# Side-chain changes in a minibinder against a DUF3088 family protein

Our target was a DUF3088 family protein from Alphaproteobacteria.

Target sequence: MLETGQDILFLLTGAWGDGEGGPWLCADCCTMEGAIKVNPHWAEAVTLVRVDYARPRAEIVALLDADHQNAPTLILSPDTVAHIEPEAVVNGRRIYTDPKAICRQLAACYTGAQPK

Starting minibinder sequence: GLFERYFERAVRIFRHASESEEDDRVFYEAFLRAFRREGLDVLEPGSPEGERAFRLAFRRALRRVAEARAEAAQ

Structure prediction before any mutation:
Amino acid sequence: MLETGQDILFLLTGAWGDGEGGPWLCADCCTMEGAIKVNPHWAEAVTLVRVDYARPRAEIVALLDADHQNAPTLILSPDTVAHIEPEAVVNGRRIYTDPKAICRQLAACYTGAQPK
Amino acid sequence: GLFERYFERAVRIFRHASESEEDDRVFYEAFLRAFRREGLDVLEPGSPEGERAFRLAFRRALRRVAEARAEAAQ
Repeated sequence: MLETGQDILFLLTGAWGDGEGGPWLCADCCTMEGAIKVNPHWAEAVTLVRVDYARPRAEIVALLDADHQNAPTLILSPDTVAHIEPEAVVNGRRIYTDPKAICRQLAACYTGAQPK
Repeated sequence: GLFERYFERAVRIFRHASESEEDDRVFYEAFLRAFRREGLDVLEPGSPEGERAFRLAFRRALRRVAEARAEAAQ
């Protein structure tokens, strides 16, 4: 259950095909999965939600909106200090979609290894 | 007891992030405070309420470790 008191990290899972072929994967989400392998405590510090490629990504849209349903997306809880400037504020929620920014924010809040 | 079950889980995860005995001490003290604050002493491990409360307590303890490191660097 997604709650307002938790940082939430959305990642795409699996592979997909489309009119341009496939199968495809989300490279940025793979970056986050690798970062979580190095920093396993991040998977416990946040609510990690893996979603399918197909739009609408209902869990993301419910928290943000239809124009902000990309993955990866980190959504900060209201009480989390933003150490890295958030990309945007959507539906009152501070978000990041760049994997390097996400890693730097998680490392600053929860310790861990971050990209240079 | 429930503390031991939750704490053993927290330590198993935290040891990937720990860099020193000071980190361990800070984490222990912060987790114990958060454990009490979130009422984990009456929440069954694996229950929705227990899992939610554990995650909150764990992240508060991690935040305290990160803050302590930053304070030491000033």

Every structure and outcome here came from computation, and none was measured in an experiment.

## Candidate 1: Val65Gln

We began with Val65Gln, in the binder's third helix, and predicted affinity fell. The valine had rested against target Thr111, which the glutamine only grazed. A compact, nonpolar side chain probably suited that threonine better, although contacts also shifted elsewhere along the helix. The starting design remained the running best.

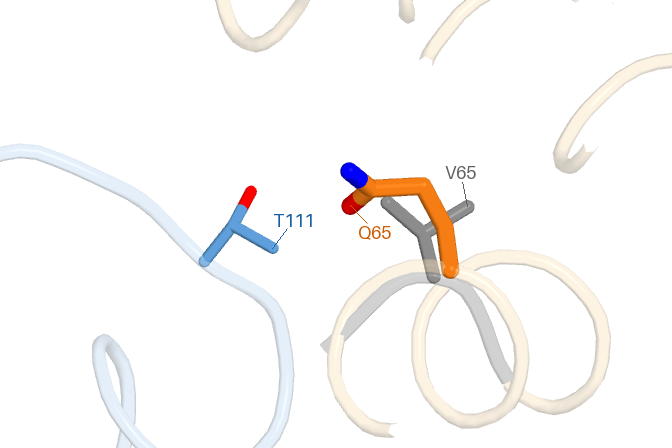
Val65Gln beside target Thr111, with the old side chain in gray, the new one in orange and the target in blue. Throughout, dashed lines are the polar contacts of just the one model drawn; the text counts only contacts that most of the models share.

## Candidate 2: Ala70Arg

Ala70Arg, near the end of the same helix, ranked higher. The alanine had made no lasting contact, whereas the arginine hydrogen-bonded to the backbone of target Ala108. Its length presumably brought a donor within reach of a carbonyl at the edge of the site. This change was carried forward.

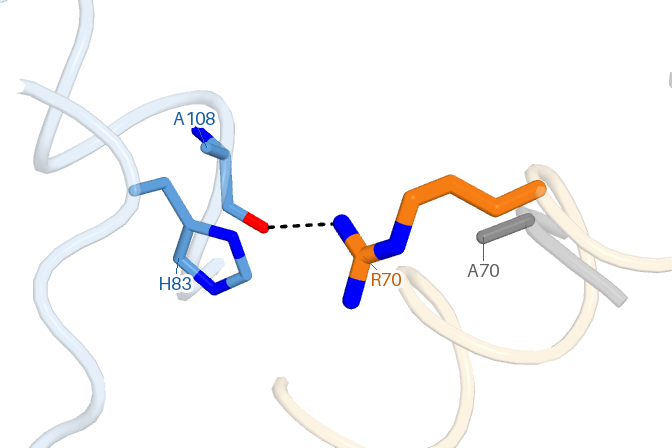
Ala70Arg with target His83 and Ala108.

## Candidate 3: Phe54Lys + Arg55Leu

With Phe54Lys + Arg55Leu, two neighbors in the third helix, predicted affinity fell sharply. Binder Arg55 had lain against target Glu44, and Phe54 had just brushed it. Afterward the binder could not be placed reliably. Losing a positive charge beside the glutamate may have hurt, as may losing the aromatic ring, but we could not separate the two.

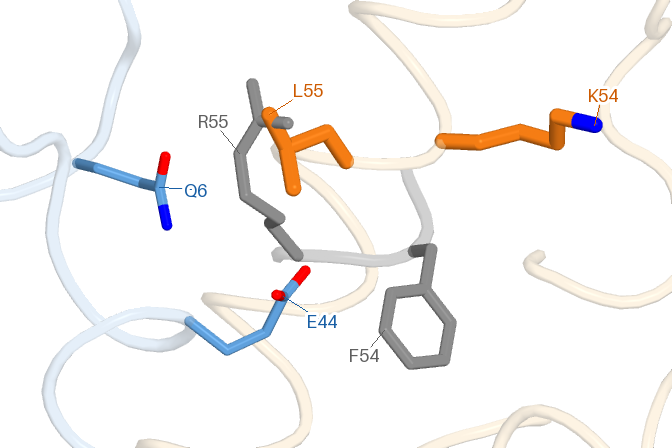
Phe54Lys + Arg55Leu laid onto the earlier pose, with target Gln6 and Glu44.

## Candidate 4: Ile13Thr + Leu62Trp

Ile13Thr + Leu62Trp, spanning the first and third helices, ranked far lower. Both original side chains had touched target His41, with the isoleucine also meeting Glu44 and the leucine Tyr110. No trustworthy arrangement emerged for the new pair. Threonine offered less nonpolar surface and tryptophan much more bulk, so either could have spoiled the fit around the histidine.

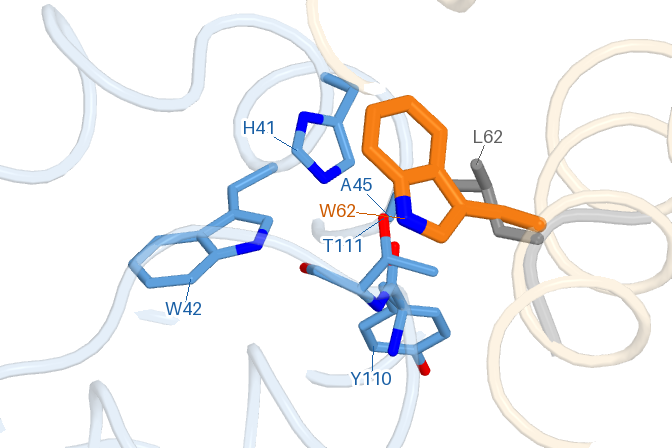
Leu62Trp superimposed on the earlier pose, with target His41, Trp42, Ala45, Tyr110 and Thr111.

## Candidate 5: Arg55Tyr

Arg55Tyr was computed to be strongly unfavorable. The arginine had sat against target Glu44, and with tyrosine the binder's whole placement became uncertain. This time a single change was responsible, which suggested that a rigid, neutral ring could not stand in for a flexible, positive side chain beside that acid.

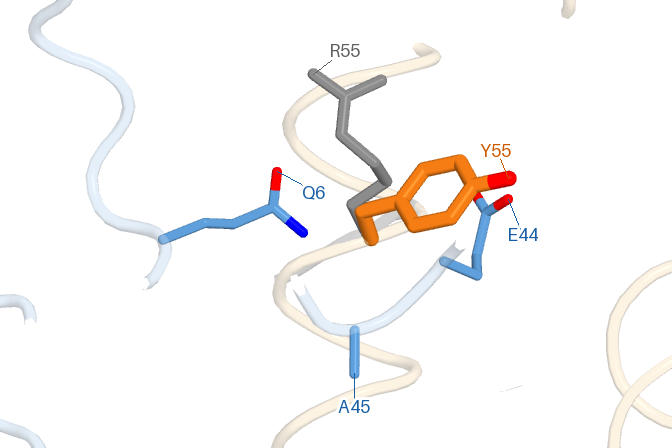
Arg55Tyr laid onto the earlier pose, with target Gln6, Glu44 and Ala45.

## Candidate 6: Phe14Tyr + Arg63Gln

Next came Phe14Tyr + Arg63Gln, and predicted affinity rose substantially. Position 14, in the binder's first helix, had no persistent target contact with either ring. In the third helix, Gln63 stayed against target Tyr110 but gave up the arginine's salt bridge to Asp79 and hydrogen bond to Thr80.

So where might the gain have come from? Binder Arg55 now formed a salt bridge with target Glu44 and hydrogen bonds to the backbone of Ala43 and Val46. Perhaps the helix had settled into a better position, though neither change could be credited alone. Both joined Ala70Arg in the running best.

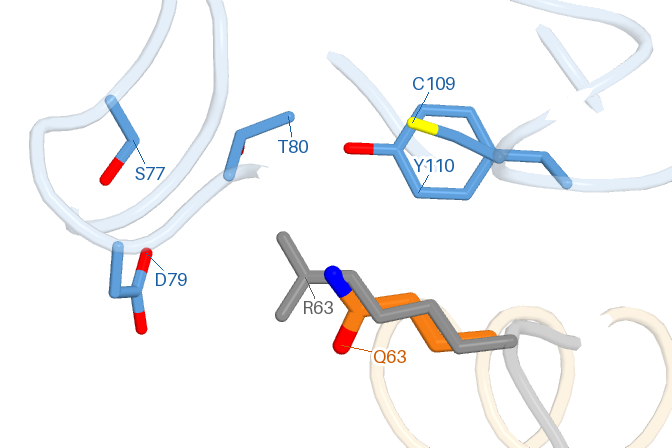
Arg63Gln with target Ser77, Asp79, Thr80, Cys109 and Tyr110.

## Candidate 7: Arg5Tyr

Arg5Tyr left predicted affinity essentially unchanged. This position lay early in the binder's first helix, where neither side chain engaged the target consistently. Trading a charge for a ring seemed to matter little away from the interface, and the running best kept its arginine.

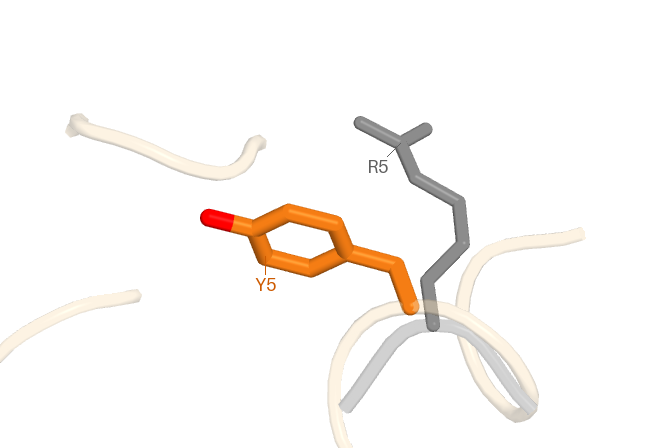
Arg5Tyr, with no target residue near enough to be drawn.

## Candidate 8: Gly50Ala

Gly50Ala, in the third helix, was computed to be favorable. Neither residue held a contact with the target, although binder Arg55 gained packing against target Gln6. Alanine generally favors a helix more than glycine does, so one reasonable reading was that it steadied the stretch carrying that arginine. This candidate became the running best.

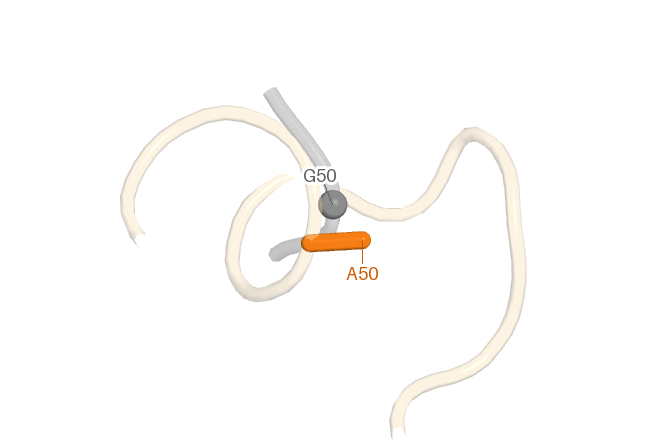
Gly50Ala, with no target residue within drawing distance.

## Candidate 9: Val65Tyr

Predicted affinity was much lower with Val65Tyr. The tyrosine still leaned on target Thr111, but binder Arg69 lost its contact with that threonine, and binder Arg55 no longer packed against target Gln6. The ring may have crowded its neighbor. Taken with the earlier glutamine, this pointed to a preference for something small and nonpolar at position 65.

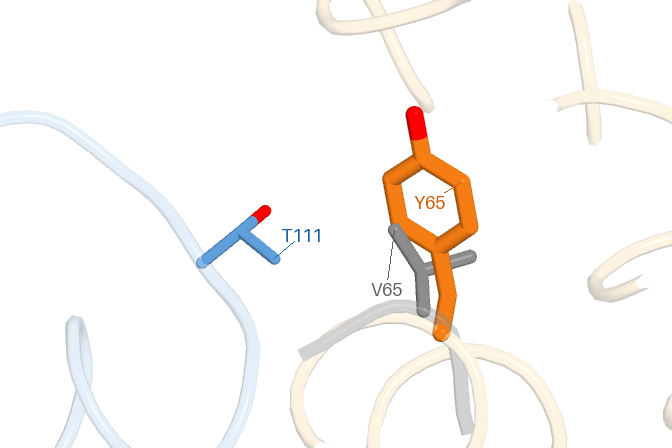
Val65Tyr beside target Thr111.

## Candidate 10: Ala66Tyr + Arg69Val

Ala66Tyr + Arg69Val, late in the third helix, ranked far below the running best. The alanine had skimmed the target loop from Ala108 to Thr111, and the arginine had rested on Thr111. The altered binder had no dependable placement. Tyrosine may have been too large so near the loop, or valine too short to reach it.

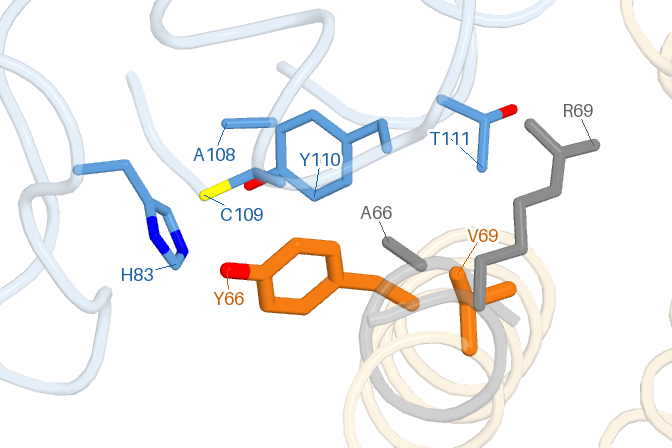
Ala66Tyr + Arg69Val with target His83 and Ala108 through Thr111.

## Candidate 11: Arg55Glu

Arg55Glu reversed a charge, and predicted affinity fell steeply. By now the arginine was hydrogen-bonding to target Gln6 and the backbone of Ala43 and Val46, as well as pairing with Glu44. With glutamate the binder adopted a different pose, in which the new side chain met the target's Ala58, Val61 and Ala62. Repulsion from target Glu44 and the loss of hydrogen-bond donors plausibly disfavored the original arrangement.

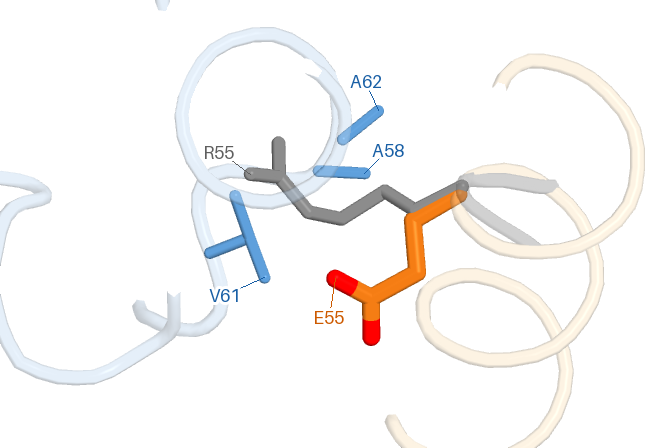
Arg55Glu, with the old binder laid onto the new pose beside target Ala58, Val61 and Ala62.

## Candidate 12: Phe58Arg

Phe58Arg, in the middle of the third helix, came out as highly unfavorable in the calculation. The phenylalanine had covered target His41 and Glu44, and without it no convincing complex was found. You might have expected an arginine to suit the nearby glutamate, but this spot apparently needed a broad nonpolar face more than another charge.

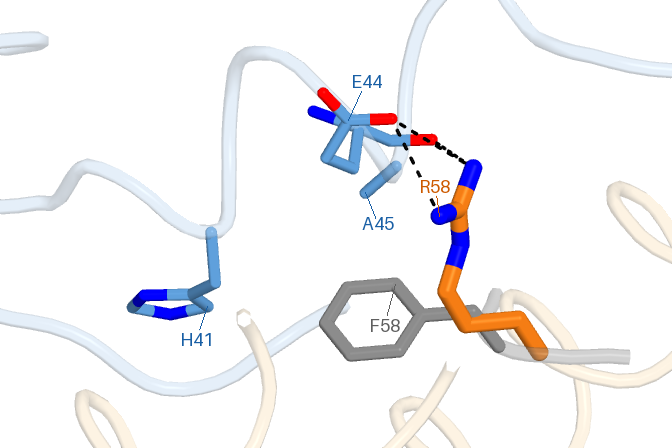
Phe58Arg with target His41, Glu44 and Ala45.

## Candidate 13: Arg55Thr

The Arg55Thr candidate ranked much lower. Threonine still touched target Gln6 and made a hydrogen bond to Glu44, but the salt bridge disappeared, along with the hydrogen bonds to Gln6 and the backbone of Ala43 and Val46. Polarity alone seemed insufficient: like the other replacements here, threonine lacked arginine's combination of reach, positive charge and multiple donors.

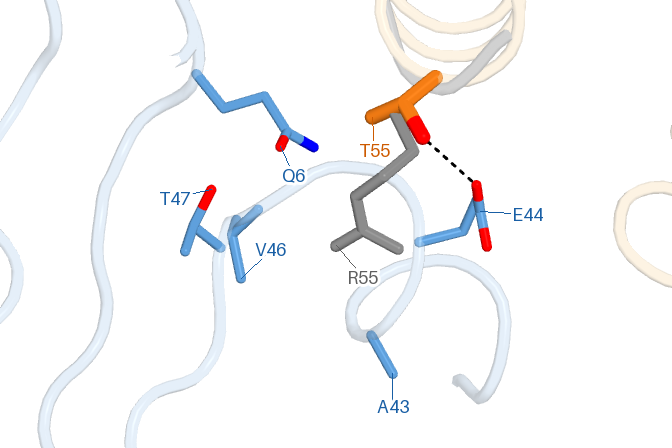
Arg55Thr with target Gln6, Ala43, Glu44, Val46 and Thr47.

## Candidate 14: Arg52His

With Arg52His, early in the third helix, predicted affinity stayed about level. Histidine preserved the hydrogen bond to the backbone of target Thr4 and added some packing there, while binder Arg59 picked up a hydrogen bond to the backbone of target Gly5. The extra contacts brought no clear benefit, and the change was not carried forward.

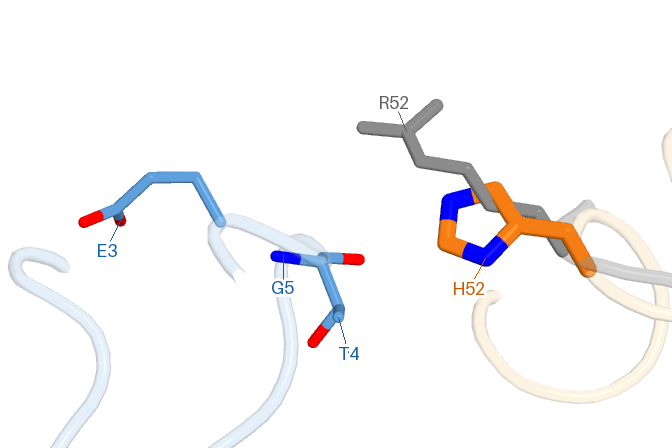
Arg52His with target Glu3, Thr4 and Gly5.

## Candidate 15: Leu62Ile + Ala66Thr

Leu62Ile + Ala66Thr produced a large fall in predicted affinity. Isoleucine kept the leucine's contacts with target His41 and Tyr110 and added Thr111. Threonine, where alanine had hardly met the target, pressed against Cys109 and hydrogen-bonded to its backbone.

Further contacts appeared elsewhere, but binder Val65 and Arg69 both let go of target Thr111. The contacts alone did not readily explain so large a fall. Both new side chains branched at the beta carbon, so either might have strained the helix.

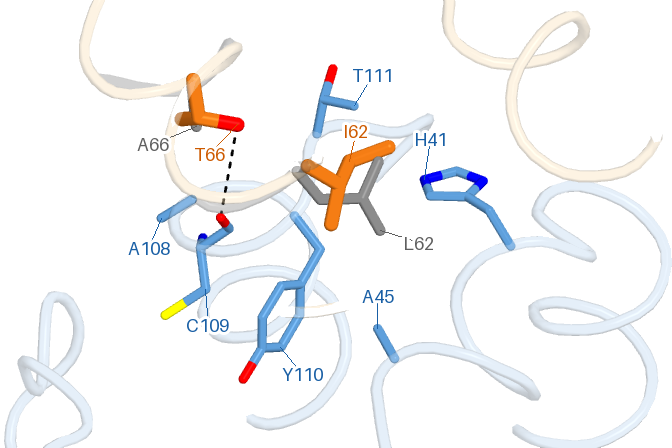
Leu62Ile + Ala66Thr with target His41, Ala45 and Ala108 through Thr111.

## Candidate 16: Arg59His

Arg59His was computed to be very unfavorable. From the middle of the third helix, the arginine had reached target Asp79 for a salt bridge and Thr80 for a hydrogen bond, while also touching Gln6. Histidine lost these, although it retained the packing and hydrogen bond with target Tyr110 and met Ala45. Being shorter and mostly neutral, it probably could not serve the loop carrying the aspartate.

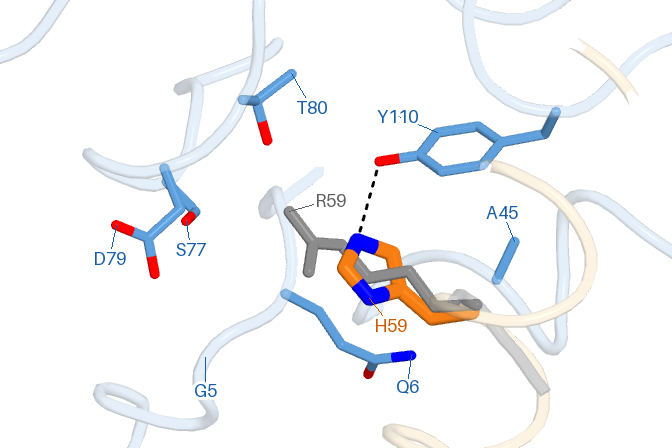
Arg59His with target residues including Gln6, Ala45, Asp79, Thr80 and Tyr110.

## Candidate 17: Ile13Arg

Back in the first helix, Ile13Arg lowered predicted affinity. The arginine stayed against target Glu44 and formed a salt bridge with it, but lost the isoleucine's contact with His41. That glutamate already had binder Arg9 and Arg55 as partners, so another charge was likely worth less than the nonpolar packing it replaced.

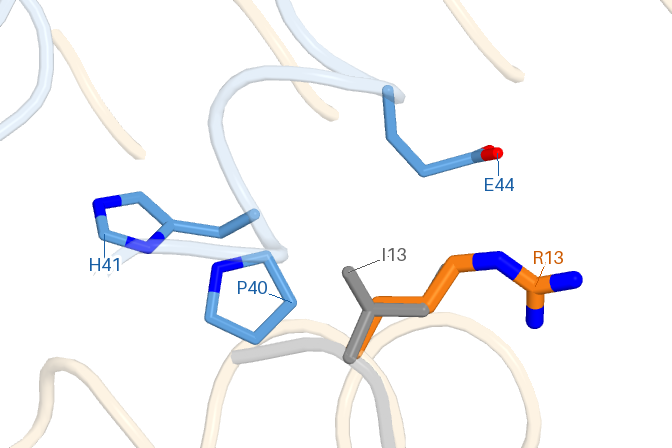
Ile13Arg with target Pro40, His41 and Glu44.

## Candidate 18: Ile13His

At the same position, Ile13His ranked far lower than the running best. Histidine touched target His41 and Glu44, as isoleucine had, and added a hydrogen bond to the glutamate. Binder Arg55 and Arg59 gained hydrogen bonds too, so the contacts did not account for the result. One possibility was a cost for burying a polar ring where an aliphatic side chain had fitted.

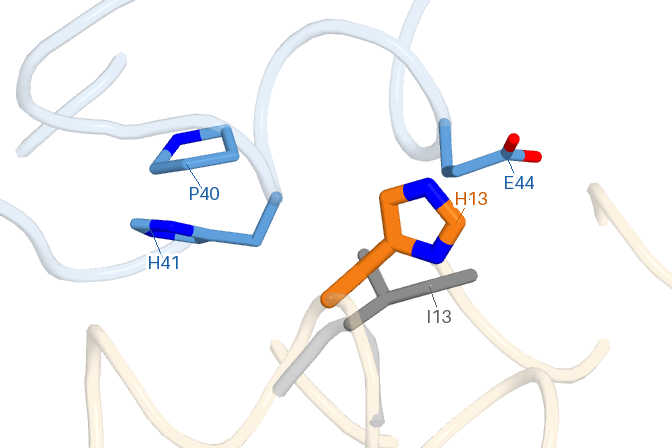
Ile13His beside target Pro40, His41 and Glu44.

## Candidate 19: Phe54Ile + Arg70Phe

For Phe54Ile + Arg70Phe, toward opposite ends of the third helix, predicted affinity was lower. In the running best, Phe54 lay against target Glu44 and Arg70 hydrogen-bonded to the backbone of target Ala108. Neither replacement maintained a contact with the target. Either loss could have contributed, and neither change was kept.

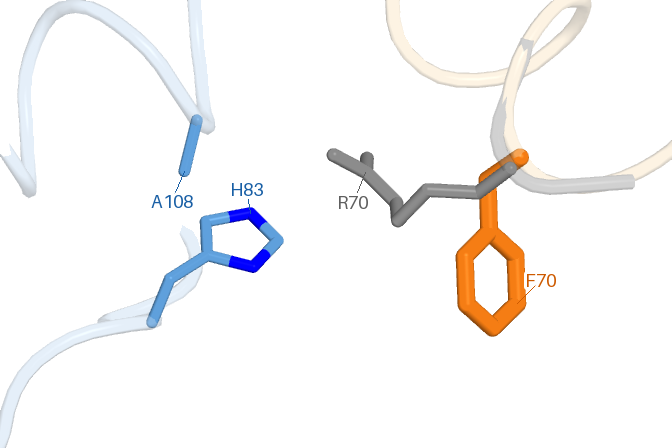
Arg70Phe with target His83 and Ala108.

## The final design: Phe14Tyr + Gly50Ala + Arg63Gln + Ala70Arg

The best design overall was candidate 8, which carried these four changes. It ranked far higher than the starting design, and its interface was predicted with confidence.

Final sequence: GLFERYFERAVRIYRHASESEEDDRVFYEAFLRAFRREGLDVLEPGSPEAERAFRLAFRRALQRVAEARREAAQ

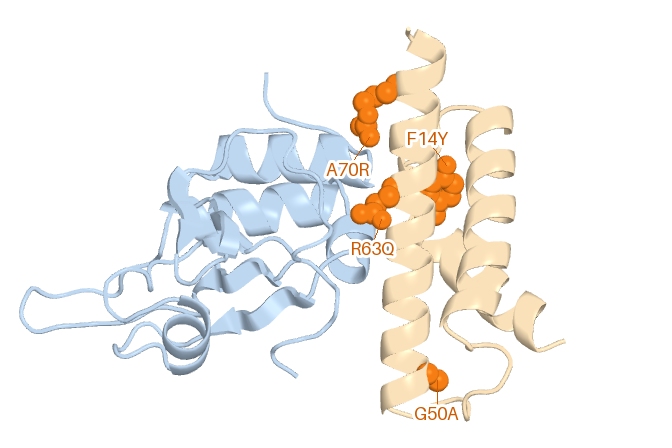
The whole final complex, with the target in pale blue, the binder in pale orange and the side chains that differ from the start as orange spheres.

## What this target wanted from a binder

The predictions favored a nonpolar center, with binder Ile13, Phe58 and Leu62 gathered around target His41 and extending to Glu44 and Tyr110. Beside it they favored two long, positive side chains: binder Arg55 for target Glu44 and the neighboring backbone, and binder Arg59 for target Asp79 and Thr80.

Toward the edge, the preferred binder had a compact Val65 and a long Arg69 on target Thr111, probably a small residue at position 66, and Arg70 reaching the backbone of target Ala108. Alanine was favored over glycine at binder position 50, while Tyr14 and Gln63 were supported only as a pair.

The predictions argued against replacing binder Arg55 or Arg59, putting polar side chains at positions 13 and 58, and adding bulk at position 65 or, less certainly, 66. An extra hydrogen bond or salt bridge did not by itself ensure higher predicted affinity.